Student: The target is the HTH LytTR-type domain-containing protein from Paenibacillus.

Target sequence: MITLSVTKDVNGQSGVVSLPIDEILYMQHSSGLRKVVVYTEDGTYYTTGPLSYWCTALNNSGFEFSVGDRTAAINVRKIVRMNDFFKTAYFNLNSKNGCMLSKIGYEDLKKQLGSAIENIVFN

Starting binder: MSYEELLALNKELARELRAAKKNEKGYKRTAEKLRKVAKRAKSDGASPEKIAKLMTQAHEAFAEAQ

A model of the two together, with the target as the first chain:
Amino acid sequence: MITLSVTKDVNGQSGVVSLPIDEILYMQHSSGLRKVVVYTEDGTYYTTGPLSYWCTALNNSGFEFSVGDRTAAINVRKIVRMNDFFKTAYFNLNSKNGCMLSKIGYEDLKKQLGSAIENIVFN
Amino acid sequence: MSYEELLALNKELARELRAAKKNEKGYKRTAEKLRKVAKRAKSDGASPEKIAKLMTQAHEAFAEAQ
């Protein structure tokens, strides 16, 4: 099982935990926090960048992450809903929060999904 | 901008979107601005609850403007 070493708080005061990669919905660099924020169903975790390094490493480890813009990497297999207007990918059908992408990143994500797009709810 | 300032801007843009007709150029411009508020707040490190609030307001305004 491949894991990512993360913290539960921005500054690392809670110590390090091992987070299974298949729990990751998406990761996003926050300029305000100066950290990569790791989003899961259970909450948020933090690690350092660069985000592109993690995206590359995970994609070479049997996972499928899509670069949504320069600040976001999305676990493609976790997407269940998308919205064309907001250019956002969601990880449950009723979520009001998701991974917002650039126009180019959103279109690239659709291409990467290929036939899996038929399983995605658009609304 | 602080989160409170972004929230206030989000509310104003939501009102503008509701008032705009879908086929007008102003509607598309307001919608693009509205999308960017939540993106900015997320980049600044706002909590998931705060982001959900901005996105809910945006989605509701979009649905009502139809």

All structures and binding outcomes here are computed, not measured.

How does p.Lys39Asn fare?

Tutor: It is predicted to be neutral, so the start remains the running best. On binder helix 1, Lys39 forms a salt bridge with target Asp69, whereas asparagine rests against target Met100. That charge pair seems dispensable here.

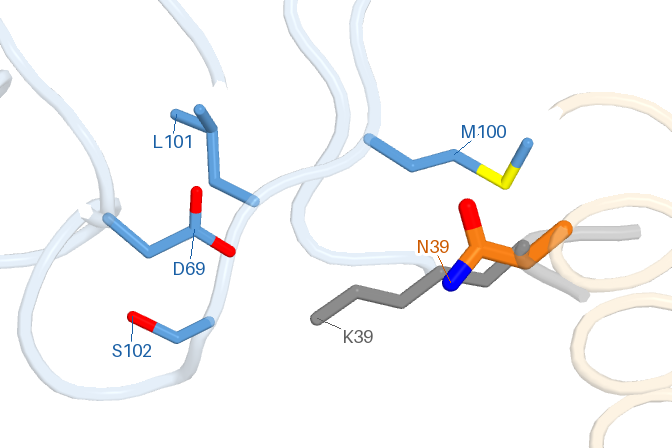
p.Lys39Asn, with the old side chain gray, the new one orange, and target Asp69, Met100, Leu101 and Ser102 blue. Dashes in these pictures mark polar contacts in a single prediction; the text counts only contacts that most of the models share.

Student: What about p.Ile51Gly, on helix 2?

Tutor: It ranks worse than the start. Ile51 only grazes target Asn97 and Met100, yet the mutant cannot be placed reliably on the target. Glycine may loosen the helix or leave a gap in the binder's own packing.

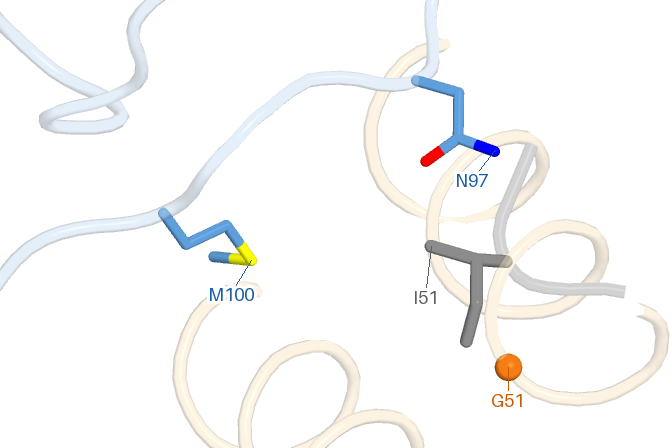
p.Ile51Gly beside target Asn97 and Met100.

Student: And p.His59Phe?

Tutor: That scores below the start. His59, on helix 2, lies against target Asn83 and Phe86 and hydrogen-bonds to Tyr90. The mutant has no dependable placement, perhaps because phenylalanine keeps a ring but cannot make that bond.

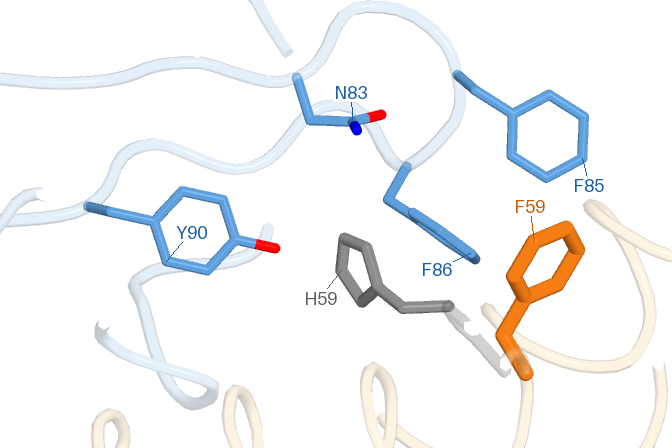
p.His59Phe laid onto the earlier design's pose, with target Asn83, Phe85, Phe86 and Tyr90.

Student: What does p.Thr56Glu do?

Tutor: It ranks level with the start and is not kept. Either side chain at this helix 2 position touches target Lys96, and glutamate gains no salt bridge despite the opposite charge. Binder Met55 meanwhile trades target Phe86 for Met100.

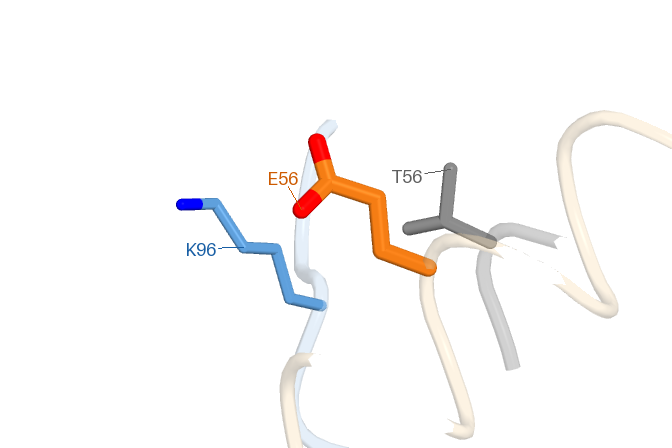
p.Thr56Glu beside target Lys96.

Student: How about p.Ala38Leu, on helix 1?

Tutor: The substitution is predicted to be deleterious. Ala38 sits against target Met100, and with leucine no convincing complex emerges. The space may be too tight for much more than a methyl group.

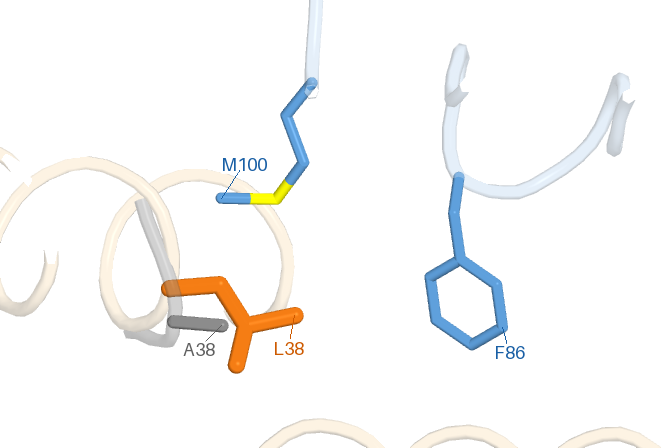
p.Ala38Leu with target Phe86 and Met100.

Student: What happens with p.Ala63Asp?

Tutor: It ranks better and becomes the running best. Neither residue, near the end of helix 2, keeps steady contact with the target. Elsewhere, binder Ala31 gains target Phe86, binder Lys42 exchanges target Gln28 for Tyr39, and binder Arg35 and Ala38 lose their packing against target Lys87 and Met100, respectively. These shifts don't explain the gain.

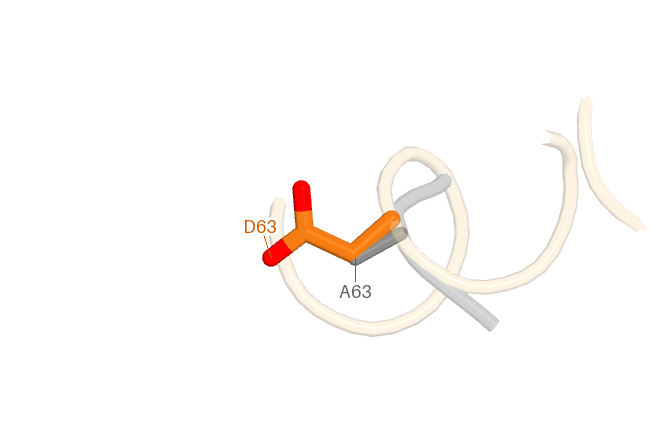
p.Ala63Asp, with no target residue near enough to draw.

Student: And adding p.Glu32Trp?

Tutor: This mutant scores above the running best and replaces it. On helix 1, Glu32 touches target Phe85, while tryptophan spreads across target Phe85, Phe86 and Lys87. Binder Arg35 also gains a hydrogen bond to that lysine's backbone. A broad aromatic ring probably suits the paired phenylalanines better than a carboxylate does.

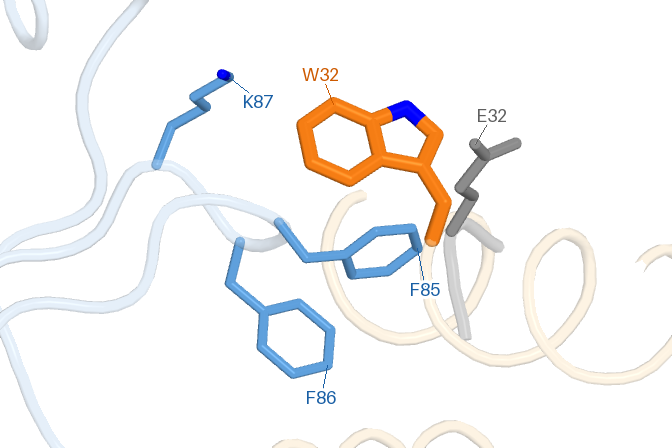
p.Glu32Trp with target Phe85, Phe86 and Lys87.

Student: Where does p.Met55Lys rank?

Tutor: Far below the running best. Met55, on helix 2, nestles against target Phe86 and Lys96. Lysine instead touches target Met100 and hydrogen-bonds to the Gly98 backbone. The binder shifts, making some new contacts, but its Trp32 leaves both phenylalanines and its Arg35 loses the bond to target Lys87. The new charge may favor a polar partner at the expense of the aromatic patch.

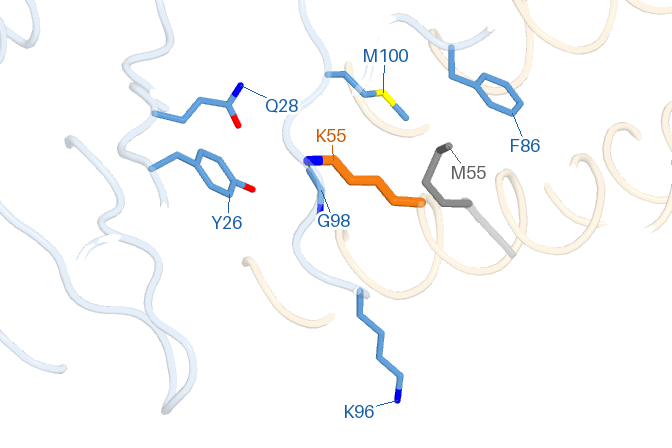
p.Met55Lys with target Phe86, Lys96, Gly98 and Met100.

Student: What is the prediction for p.Ala31Ile?

Tutor: Strongly deleterious. Ala31, on helix 1, lies against target Phe85 and Phe86, and the mutant's placement is uncertain. A bulky, branched side chain plausibly holds the helix away from those rings.

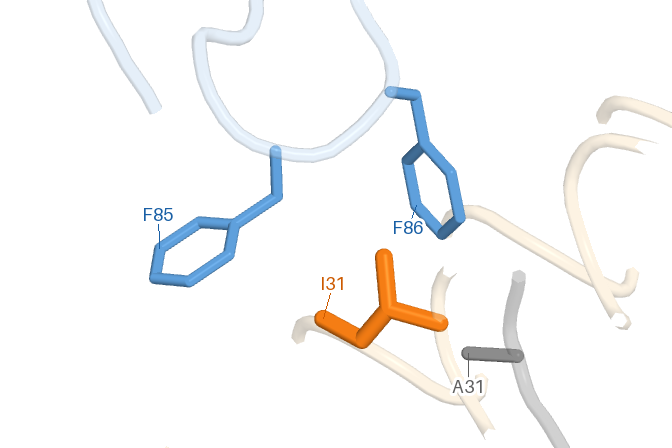
p.Ala31Ile beside target Phe85 and Phe86.

Student: And for p.Ala52Gln?

Tutor: Neutral, so alanine stays. On helix 2, the Ala52 backbone hydrogen-bonds to target Asn97, while glutamine merely brushes target Ser95, Lys96 and Asn97. There seems to be room for a longer side chain, but little for it to do.

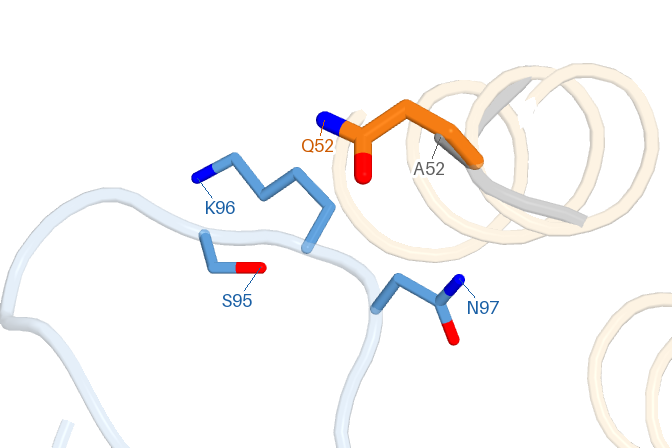
p.Ala52Gln with target Ser95, Lys96 and Asn97.

Student: How does p.Lys39Arg/p.Phe62Thr compare?

Tutor: It ranks far worse. In the running best, binder Lys39 pairs with target Asp69 and touches Met100, while binder Phe62, on helix 2, meets target Phe85 and Phe86. No reliable arrangement is found for the mutant. Threonine would offer those rings less nonpolar surface, but the two substitutions' effects cannot be separated.

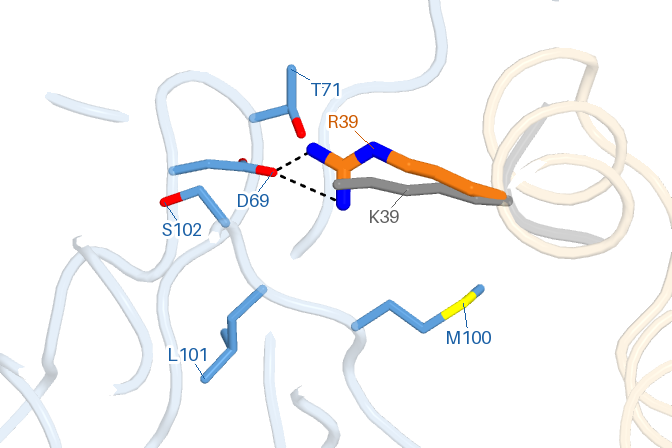
p.Lys39Arg with target Asp69, Thr71, Met100, Leu101 and Ser102.

Student: What about p.Ala38Lys/p.Phe62Leu?

Tutor: That pair scores far below the running best. It alters the binder's contacts with target Met100 and the two phenylalanines at once, leaving no trustworthy complex to inspect. Crowding at position 38 would fit the p.Ala38Leu result, though this mutant alone cannot assign blame.

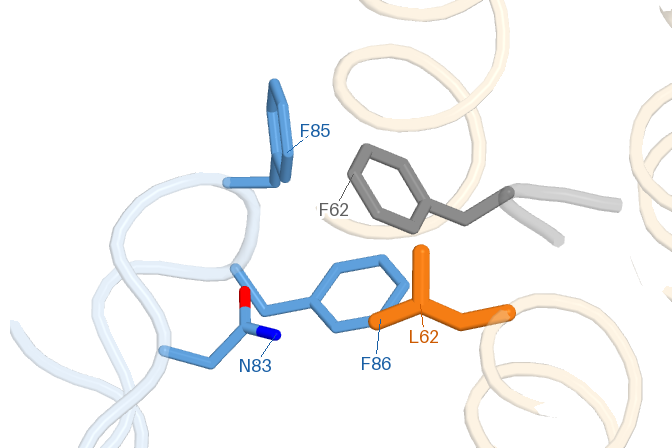
p.Phe62Leu with target Asn83, Phe85 and Phe86.

Student: And p.Lys42Glu/p.Phe62Leu?

Tutor: It is predicted to be beneficial, and both substitutions join the running best. On helix 1, Lys42 hydrogen-bonds to target Tyr26 and the Gly98 backbone, and leans on target Tyr26 and Tyr39. Glutamate keeps the Tyr26 bond but lies against target Gln28 and Met100. Binder Lys39 gains hydrogen bonds to target Gln28 and the Met100 backbone, while Leu62 still covers both phenylalanines.

Neither substitution can take the credit alone. Since leucine is tolerated here, however, Lys38 becomes the likelier culprit in the previous mutant.

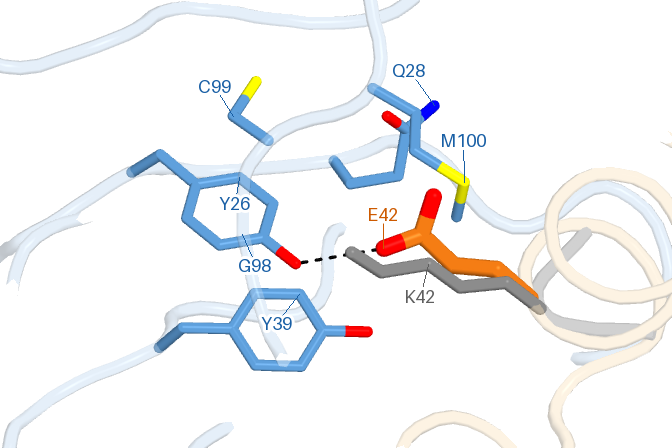
p.Lys42Glu with target Tyr26, Gln28, Tyr39, Gly98 and Met100.

Student: What comes of p.Ala38Ile/p.Lys39Met?

Tutor: It ranks far worse than the new running best. Both original residues touch target Met100, and the mutant finds no dependable position. Isoleucine adds bulk and methionine lacks lysine's hydrogen-bonding amino group, so either could be responsible.

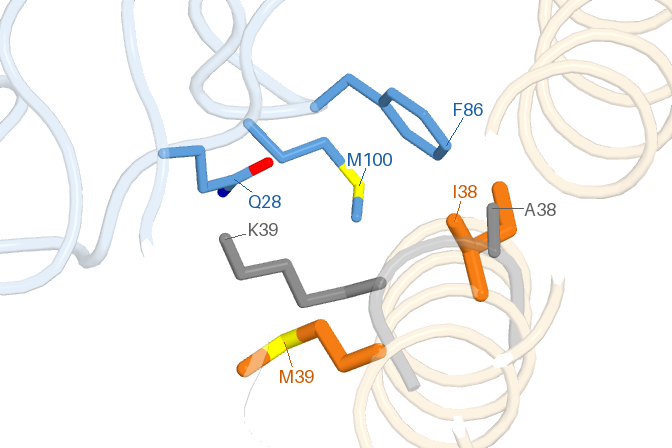
p.Ala38Ile/p.Lys39Met with target Gln28, Phe86 and Met100.

Student: How does p.Lys39Met do alone?

Tutor: It is predicted to be strongly deleterious. Methionine still touches target Met100, but the hydrogen bonds to that residue's backbone and to target Gln28 vanish. Binder Trp32 moves off the phenylalanines onto target Lys87 and Lys103, and binder Ser43 loses a backbone bond to target Ser31. The earlier p.Lys39Asn may be neutral because asparagine is polar, or because Lys39 lacks these hydrogen bonds in the starting design.

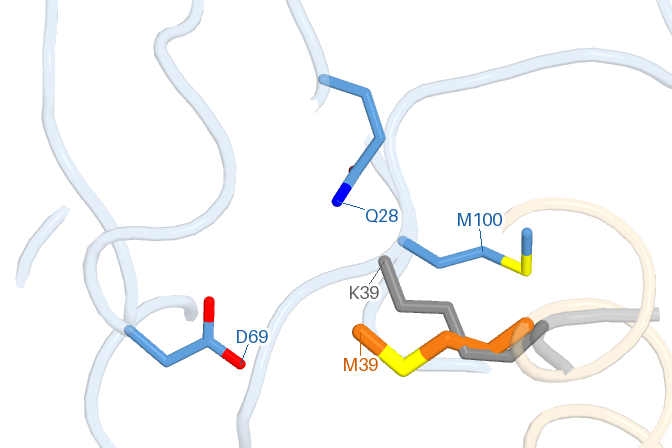
p.Lys39Met with target Gln28, Asp69 and Met100.

Student: And p.Ala38Ile alone?

Tutor: This also scores far below the running best. Isoleucine reaches target Phe86 as well as Met100, and binder Tyr27 and Leu34 pick up contacts with the aromatic patch. However, binder Trp32 loses both phenylalanines, and binder Lys39 loses its bond to target Gln28. The extra bulk appears to displace more useful interactions. Each half of the pair is thus damaging by itself.

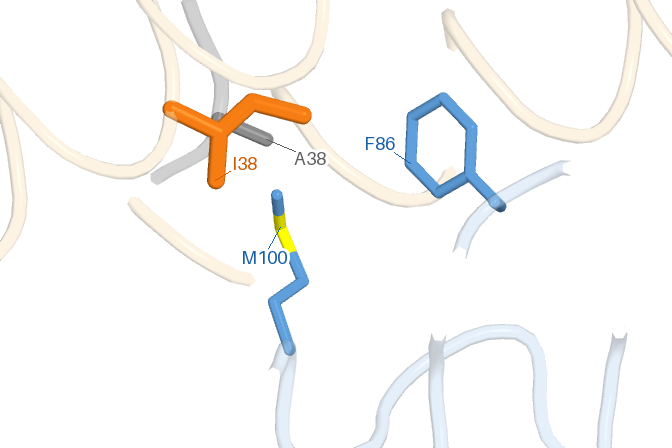
p.Ala38Ile beside target Phe86 and Met100.

Student: What does p.Ala31Val/p.Met55Lys give?

Tutor: A mutant that ranks worse than the running best. Valine keeps alanine's contacts with target Phe85 and Phe86. Lysine gives up target Phe86 and Lys96 for Asn97, Met100 and a hydrogen bond to the Gly98 backbone. Despite some gains elsewhere, binder Lys28 loses target Phe85 and binder Trp32 loses both rings. This resembles p.Met55Lys alone, but valine's own effect is unresolved.

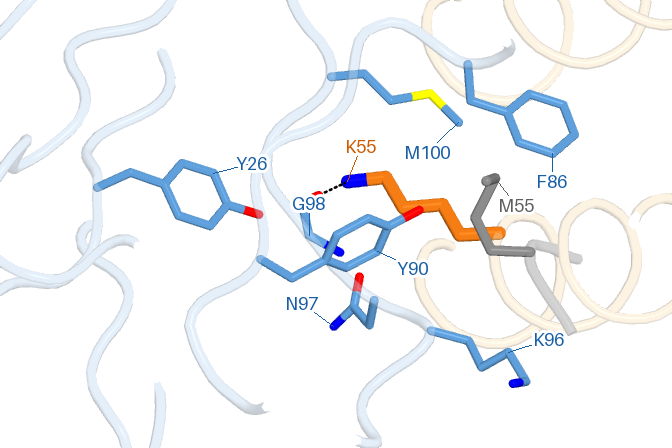
p.Met55Lys with target Phe86, Lys96, Asn97, Gly98 and Met100.

Student: Which design is best overall?

Tutor: The one carrying p.Glu32Trp/p.Lys42Glu/p.Phe62Leu/p.Ala63Asp. It ranks far better than the start, and its interface is predicted with confidence.

Its sequence: MSYEELLALNKELARELRAAKKNEKGYKRTAWKLRKVAKRAESDGASPEKIAKLMTQAHEALDEAQ

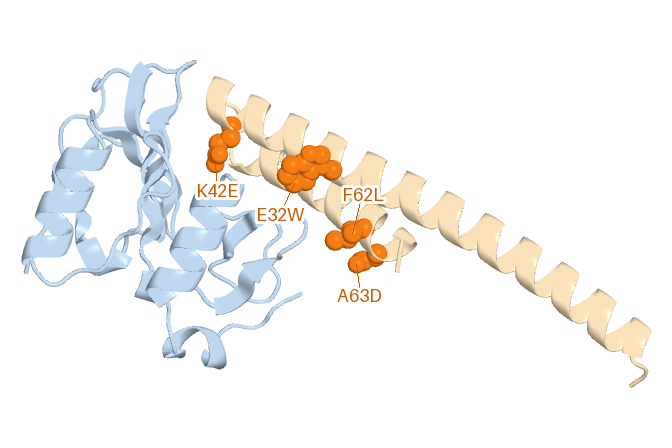
The final complex, with the target pale blue, the binder pale orange and side chains that differ from the start as orange spheres.

Student: So what does this target want from a binder?

Tutor: The predictions favor nonpolar cover for target Phe85 and Phe86. The binder supplies it with a small alanine at 31, a broad tryptophan at 32 and leucine or phenylalanine at 62, while its Met55 and Ala58 also meet Phe86. Losing the contact between Trp32 and those rings recurs among lower-ranking mutants, even when other contacts appear.

Around target Met100, they favor a small residue with polar neighbors. Binder Ala38 fits close, Lys39 hydrogen-bonds to target Gln28 and the Met100 backbone, and Glu42, seen only together with Leu62, bonds to target Tyr26. Binder His59 offers both a ring and a hydrogen bond to target Tyr90. Binder Arg35, Ser43 and Pro48 add hydrogen bonds involving backbone atoms, though no mutant tests them. Asp63 is favored without a clear structural reason, and positions 52 and 56 tolerate the polar replacements tried.

The binder changes to avoid, by these predictions, are bulk at 38, isoleucine at 31, methionine at 39, glycine at 51, lysine at 55 and phenylalanine at 59.